Designing a minibinder against ribosomal protein uL11A

An arginine reaches out from a strand of our target, the eukaryotic large ribosomal subunit protein uL11A, offering a binder both a positive charge and a long flank to lean against.

Here is the target: MPPKFDPNEVKTIFMRAVGGEVAGGSTLAPKIGPLGLSPKKVGEDIAKATKDWKGLRVTVKLTIQNRQAAVSVVPSASALVIKALKEPARDRKKDKNVAHSGNVSLDEIIEVARTMRFKSLAKELSGTVKEILGTAFSVGCTVDGKNPHDVQKEIDNGEIEIPQE

And here is our starting design, a helical minibinder of 79 residues: DLWEEFRRAWELAEEVFREARGLEYFEEVRELREELRWTRRLIREGEREGEYEEYAKALASLLKQYIEELEELMEKIKS

Here is the predicted structure of the unmutated complex.
């Protein structure tokens, strides 16, 4: 006897996707078929929802209720920092071992931190900003022309004030 | 258990990261490793806040997908 389906129950599924690409039906069908959803339709919805992330690996959140799936993008901190660099699209197959050498303004880092707040339980935005600065260091870019670690220290010392929201 | 799945994914990520240095896939591996670091934070914070059982299943599934991506990258590196 199959489990009783409660159409008002909300289910969450995380899917890794490449932006703008239609997910293969064999990947989707086992996860969503038993919930009464069309793998083809959900795959097309994922491609539509991720069109602004073309070529980037992203996490997609499927919120499933009443046999419907709402698709939202859960972008990575590194992808958002790289997007903020406004670098031209690269052919990764041609550019081996590429390091990012661009600069991102602190205001853009703050906007990335606002976008990433849902993954952060820091009490204040400044905590999330420091997390994004750590990501910027890992990517290899500068923030306001400075090493991201130096910007973190300036926030800790009160030399830079971060909005509460 | 979520932490065992994370540990397995992280160990694989570190191995793939070492193998990818100087190769075509290094940036992809670095990005994926950073994503995994952020997922660690979600697991830790969710335990403090009492995550729902269903949400824990979703996180476990996500970790398995990261492992699959890392295994694919390792295959490409070794080919």
């Amino acid at each position: 006897m199959p489990p009783k389906f409660d159409p008002n129950e909300v289910k969450t599924i995380f899917m890794r996707a490449v932006g703008g690409e239609v997910a293969g039906g064999s990947t989707l069908a086992p996860k969503i078929g038993p919930l009464g959803l069309s793998p083809k339709k959900v795959g097309e919805d994922i491609a539509k929802a991720t069109k602004d992330w073309k070529g980037l690996r992203v996490t997609v959140k499927l919120t499933i209720q009443n046999r419907q799936a709402a698709v939202s993008v859960v972008p990575s901190a590194s992808a958002l920092v790289i997007k903020a660099l406004k670098e031209p699209a690269r052919d990764r197959k041609k550019d081996k071992n590429v390091a990012h050498s661009g600069n991102v303004s602190l205001d853009e880092i703050i906007e990335v931190a606002r976008t990433m707040r849902f993954k952060s339980l820091a009490k204040e935005l400044s905590g999330t900003v420091k997390e994004i600065l750590g990501t910027a260091f890992s990517v290899g870019c500068t923030v306001d022309g400075k090493n991201p670690h130096d910007v973190q220290k300036e926030i800790d010392n009160g030399e830079i004030e971060i909005p509460q929201e | 258990d979520l932490w065992e799945e994370f540990r397995r994914a992280w160990e694989l990520a570190e191995e793939v990261f070492r193998e990818a240095r100087g190769l075509e896939y290094f940036e992809e591996v670095r990005e994926l490793r950073e994503e995994l670091r952020w997922t660690r934070r979600l697991i830790r914070e969710g335990e403090r806040e009492g995550e729902y059982e269903e949400y824990a299943k979703a996180l476990a599934s996500l970790l398995k997908q990261y492992i699959e991506e890392l295994e694919e990258l390792m295959e490409k590196i070794k080919s």

That arginine is the target's Arg16, and the binder meets the site around it with helices 2 and 3. Every verdict on binding here comes from scoring the interfaces of predicted structures, so neither structures nor outcomes are measured. Each trial mutates the best design so far, the parent sequence, and only improvements are carried forward.

We begin with E28R/E35T/R41E, which is expected to hurt badly. In the parent sequence, these helix 2 residues form salt bridges with the target's Arg57, Lys119 and Glu131, respectively. Reversing two charges and removing another plausibly spoils that match, although the variant has no reliable pose to inspect.

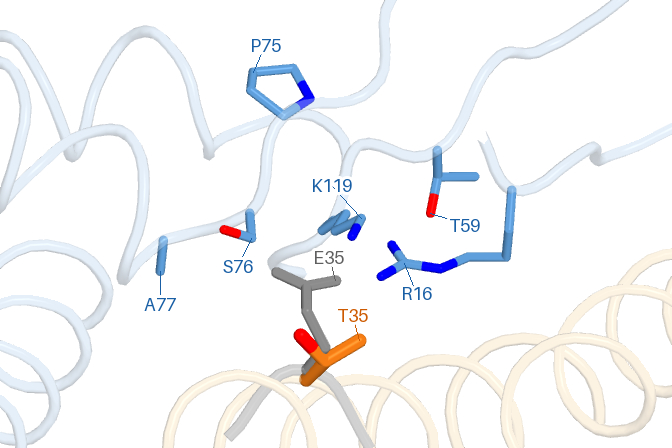
E35T laid onto the parent's pose near target Ser76 and Lys119, with the old side chain gray, the new one orange and target residues blue. Dashes in these pictures mark polar contacts in a single prediction; a bond that most other predictions lack is treated as absent in the text.

Trial 2, E24Q/E34M/L59E, is expected to hurt as well. The binder's placement becomes uncertain, but methionine cannot replace Glu34's hydrogen bond to target Thr135, and L59E puts a charge where leucine rests against target Phe14.

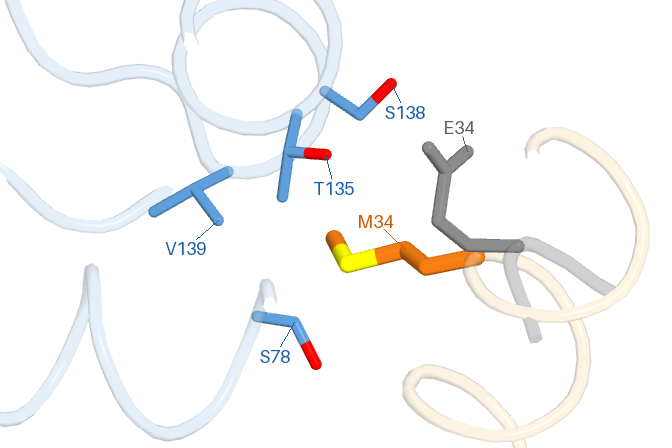
E34M beside target Thr135, Ser138 and Val139.

Trial 3 brings T39V/E51R/Y66F, and this is expected to help greatly. Only position 66, on helix 3, steadily touches the target, leaning on Arg16 with or without its hydroxyl. The binder shifts, its Trp38 gaining target Phe14 and Val74 while its Glu27 leaves target His100. Better aromatic packing may be the reason, but we cannot credit any single mutation. All three enter the parent sequence.

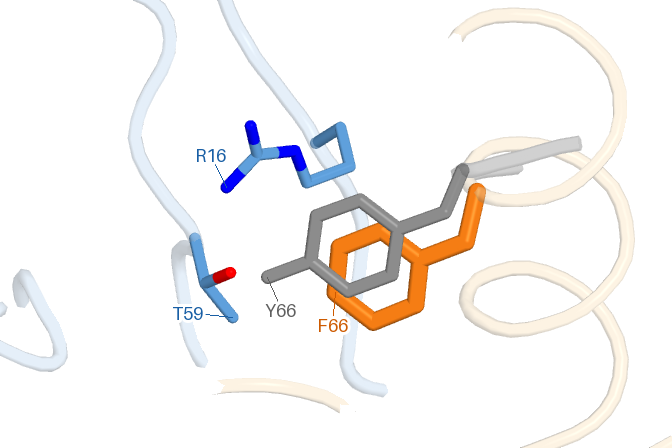
Y66F beside target Arg16 and Thr59.

With E24D/L59E/Q65N, trial 4 is expected to hurt severely, and no dependable pose emerges. Again a charge replaces the leucine facing target Phe14. Asparagine may also be too short to keep binder Gln65's hydrogen bond to the backbone of target Arg16.

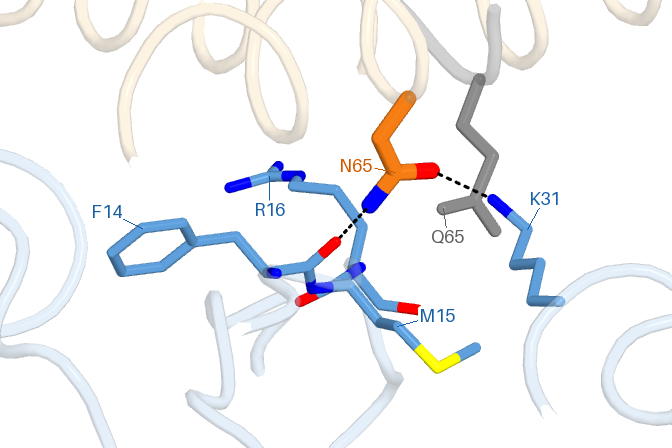
Q65N beside target Met15 and Arg16.

Next comes E24R/E31M/E35D, which is expected to hurt. The binder's new Arg24 lies near target Arg92, a likely repulsion. Its Met31 trades a hydrogen bond with target Ser76 for contact with Ala79, while its Asp35 bridges to target Arg16 as well as Lys119. These mixed changes do not pinpoint the cause.

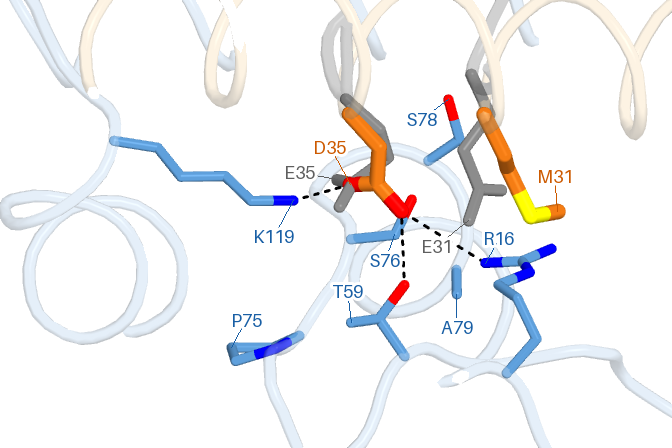
E31M/E35D among target Arg16, Ser76, Ala79 and Lys119.

Trial 6 tests E27D/S61E/L62Q and is expected to hurt a great deal, leaving the pose unresolved. Binder Leu62 normally nestles among target Phe14, Met15, Arg16 and Thr59, where a polar amide may fit poorly. Shortening binder Glu27 could also break its hydrogen bond to target Ser78.

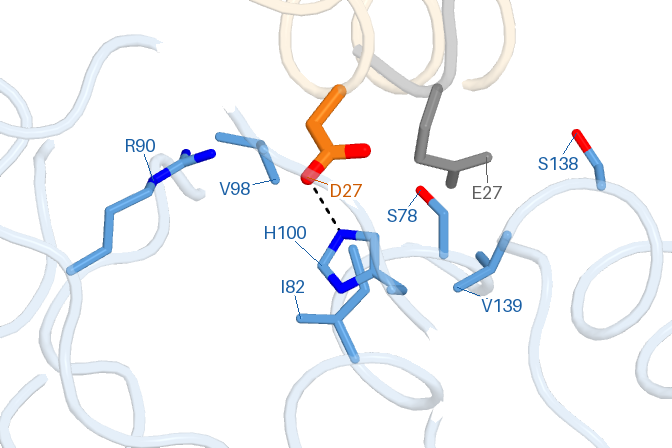
E27D near target Ser78, Ile82 and His100.

In trial 7, E31N/E35K/F66Y is expected to hurt heavily. Without a trustworthy pose, we reason from the parent sequence. Lysine replaces the glutamate paired with target Lys119, inviting repulsion, and the shorter binder Asn31 may not reach target Ser76.

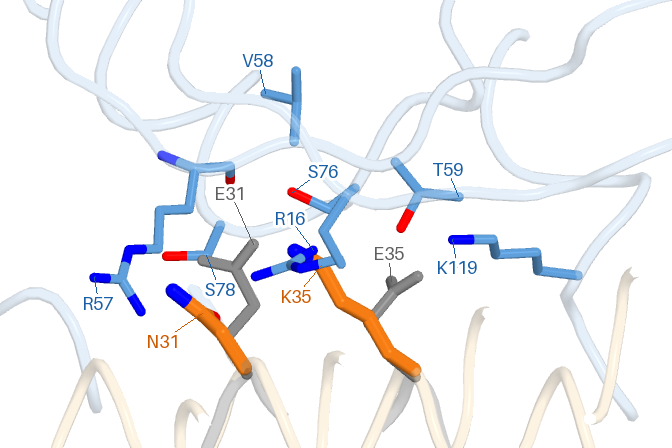
E31N/E35K laid onto the parent's pose near target Arg16, Ser76 and Lys119.

Trial 8, E35L/Q65M/F66Y, is also expected to hurt badly. Binder Leu35 loses the salt bridge to target Lys119, and binder Met65 keeps its packing but loses the hydrogen bond to target Arg16's backbone. The pose moves, and a new hydrogen bond from binder Tyr66 to target Thr59 apparently cannot compensate.

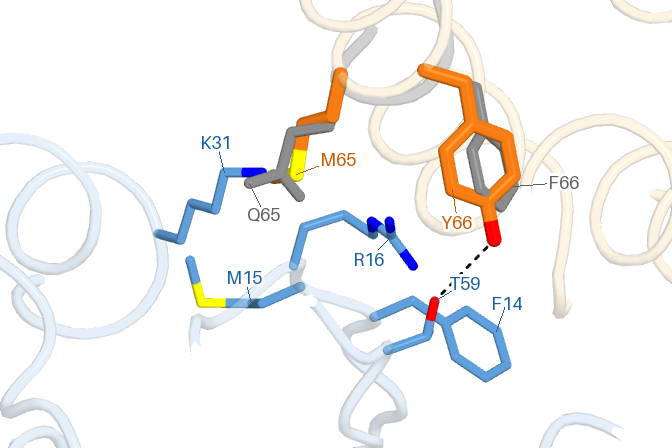
Q65M/F66Y beside target Met15, Arg16 and Thr59.

Now take R30A/A58G/E69D, expected to hurt sharply and yielding no clear pose. Binder Glu69 forms salt bridges with both Arg16 and Arg57 of the target, a span aspartate may not manage. Glycine may also loosen helix 3 where binder Ala58 meets the backbone of target Phe14.

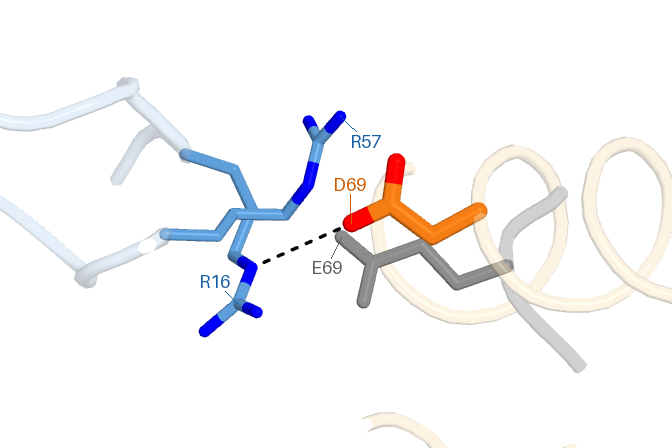
E69D beside target Arg16 and Arg57.

Trial 10 makes E31T/L32Y/Q65Y, a set expected to hurt greatly. Binder Thr31 only grazes target Ser76, losing glutamate's hydrogen bond, and binder Tyr65 loses the bond to target Arg16's backbone. The binder shifts and its Ser61 leaves target Lys31, perhaps displaced by the bulky ring nearby.

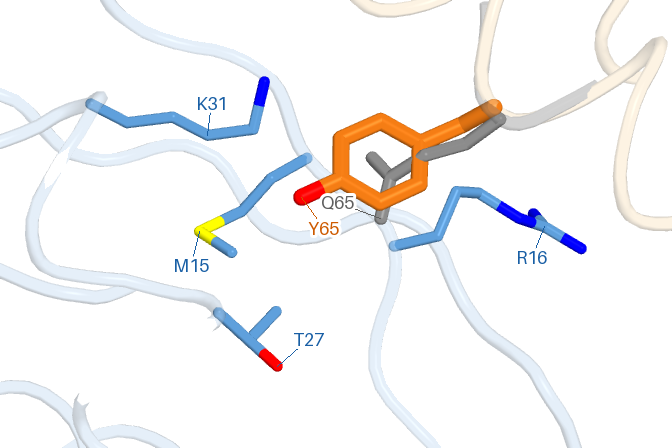
Q65Y among target Met15, Arg16 and Lys31.

E27V/R30P/E31M, our eleventh trial, is expected to hurt. Binder Met31 settles against target Ser78, Ala79 and Ile82, but binder Val27 and Pro30 hardly reach the surface. Proline probably distorts helix 2, which would fit the altered pose and the lost salt bridge between binder Glu35 and target Lys119.

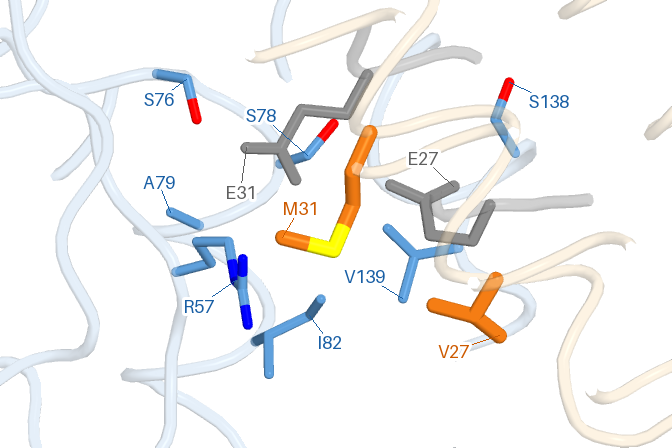
E27V/E31M near target Ala79, Ile82 and Val139.

For trial 12, E28N/L32Y/F66L, we expect little change. Binder position 28 has no steady contact before or after, and position 32 only brushes the target. Although the pose shifts, leucine rests on target Arg16 as phenylalanine does, suggesting that a ring is optional there. The parent sequence stays.

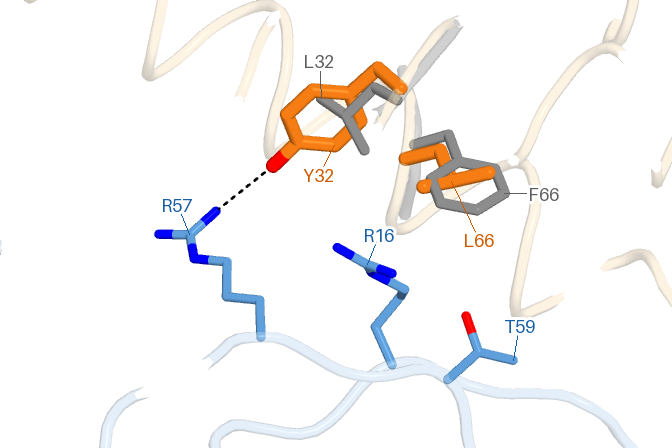
L32Y/F66L near target Arg16, Arg57 and Thr59.

Trial 13 introduces E27V/R30F/Y55M, and it is expected to help. Binder Val27 exchanges a hydrogen bond to target Ser78 for packing against His100 and Val139. Binder Phe30 covers target Thr135 as well as Ser138, while position 55 still has no steady contact. Added nonpolar contact seems the likeliest explanation, and all three mutations are carried forward.

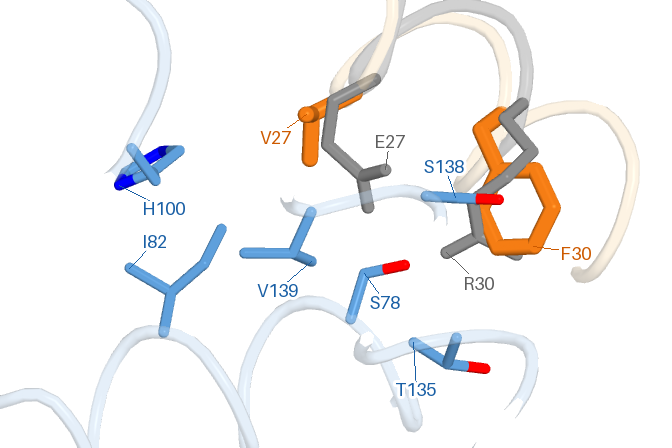
E27V/R30F among target His100, Thr135, Ser138 and Val139.

Trial 14, E45R/L62F/Q65E, is expected to hurt severely. Binder Arg45 makes no steady contact, Phe62 keeps leucine's partners, and Glu65 adds a salt bridge to target Lys31. Yet binder Arg41, Ser61 and Glu69 all lose packing. The larger ring may crowd the interface, though the contacts do not settle this.

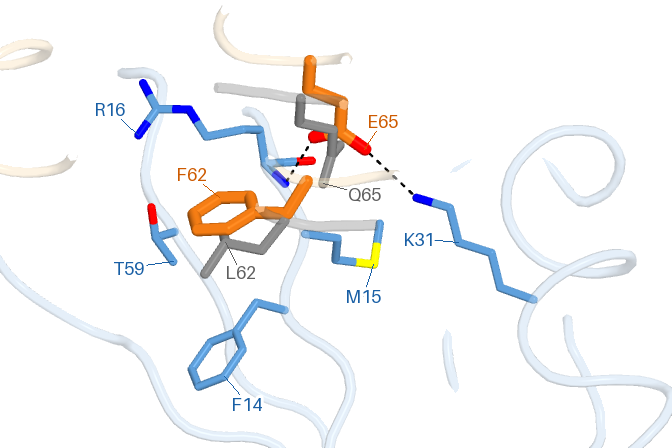
L62F/Q65E among target Phe14, Arg16, Lys31 and Thr59.

With Y25W/R41M/F66V, trial 15 is expected to make little difference and is not kept. Binder position 25 stays out of steady contact, and Met41 still lies against target Lys119 and Leu121, minus a hydrogen bond. Binder Val66 lets go of target Arg16. Gains elsewhere, including binder Trp38 meeting target Phe118, may offset these losses.

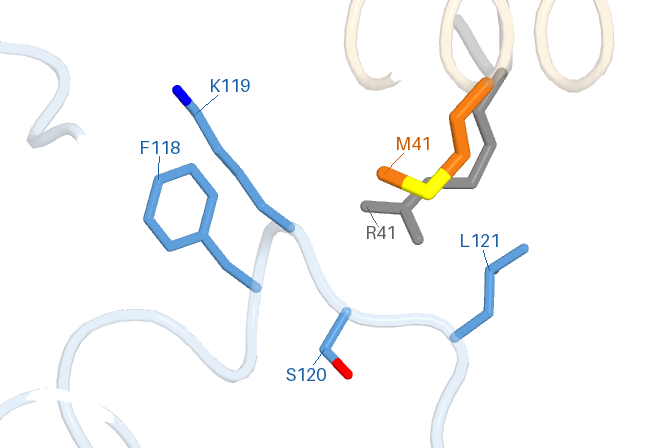
R41M beside target Phe118, Lys119 and Leu121.

Trial 16 combines F26Q/E31M/Q65E, which is expected to help. Binder Gln26 gives up contact with target Ser138. Binder Met31 swaps polar bonds with target Arg16 and Ser76 for packing against Ala79 and Ile82. Binder Glu65 keeps the backbone hydrogen bond to target Arg16 and pairs with Lys31. Elsewhere, binder Glu34 gains hydrogen bonds to the backbone of target Ala77 and Ser78, while binder Glu35 loses target Lys119. Both E31M and Q65E appear in earlier losing sets, so the accompanying mutations seem to matter. This set is kept.

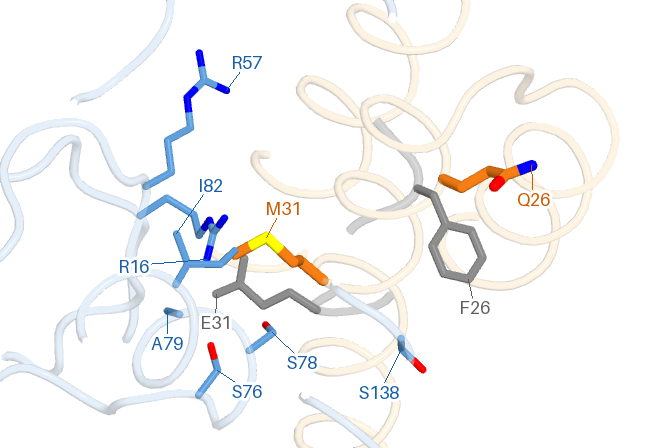
F26Q/E31M near target Ser78, Ala79, Ile82 and Ser138.

That gives us the best design overall, predicted to bind far better than the start: DLWEEFRRAWELAEEVFREARGLEYQVEVFMLREELRWVRRLIREGEREGRYEEMAKALASLLKEFIEELEELMEKIKS

It carries F26Q/E27V/R30F/E31M/T39V/E51R/Y55M/Q65E/Y66F, and its interface is modelled with confidence.

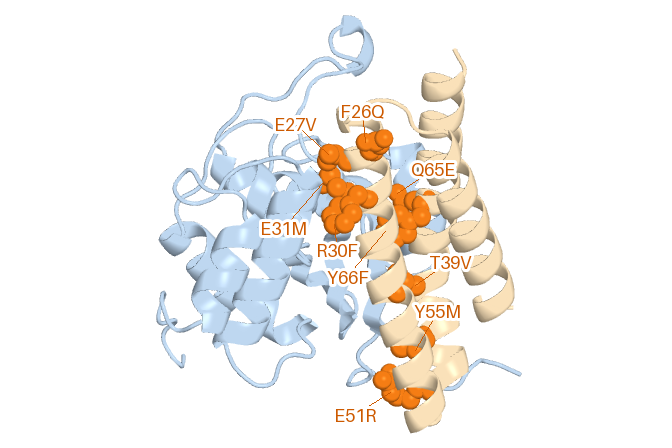
The whole final complex, with the target pale blue, the binder pale orange and side chains that differ from the start as orange spheres.

So what does this target want? Because the mutations come in groups, our answers are inferences. On binder helix 2, the predictions favor nonpolar Val27, Phe30 and Met31 against the target helices bearing Ala79, Ile82, Thr135 and Val139. Around target Phe14, they favor a hydrophobic cluster of binder Trp38, Leu42, Ala58, Leu59 and Leu62.

They also favor glutamates at binder positions 35, 65 and 69, facing the target's Arg16, Lys31 and Arg57, with position 65 holding its backbone hydrogen bond and binder Glu34 engaging the target backbone at Ala77 and Ser78. Binder position 66 accepts several nonpolar side chains. The predictions discourage removing the acid at binder position 35, putting a charge at 59, making 62 polar or bulkier, shortening 65 or 69, and placing proline or glycine within the contacting helices.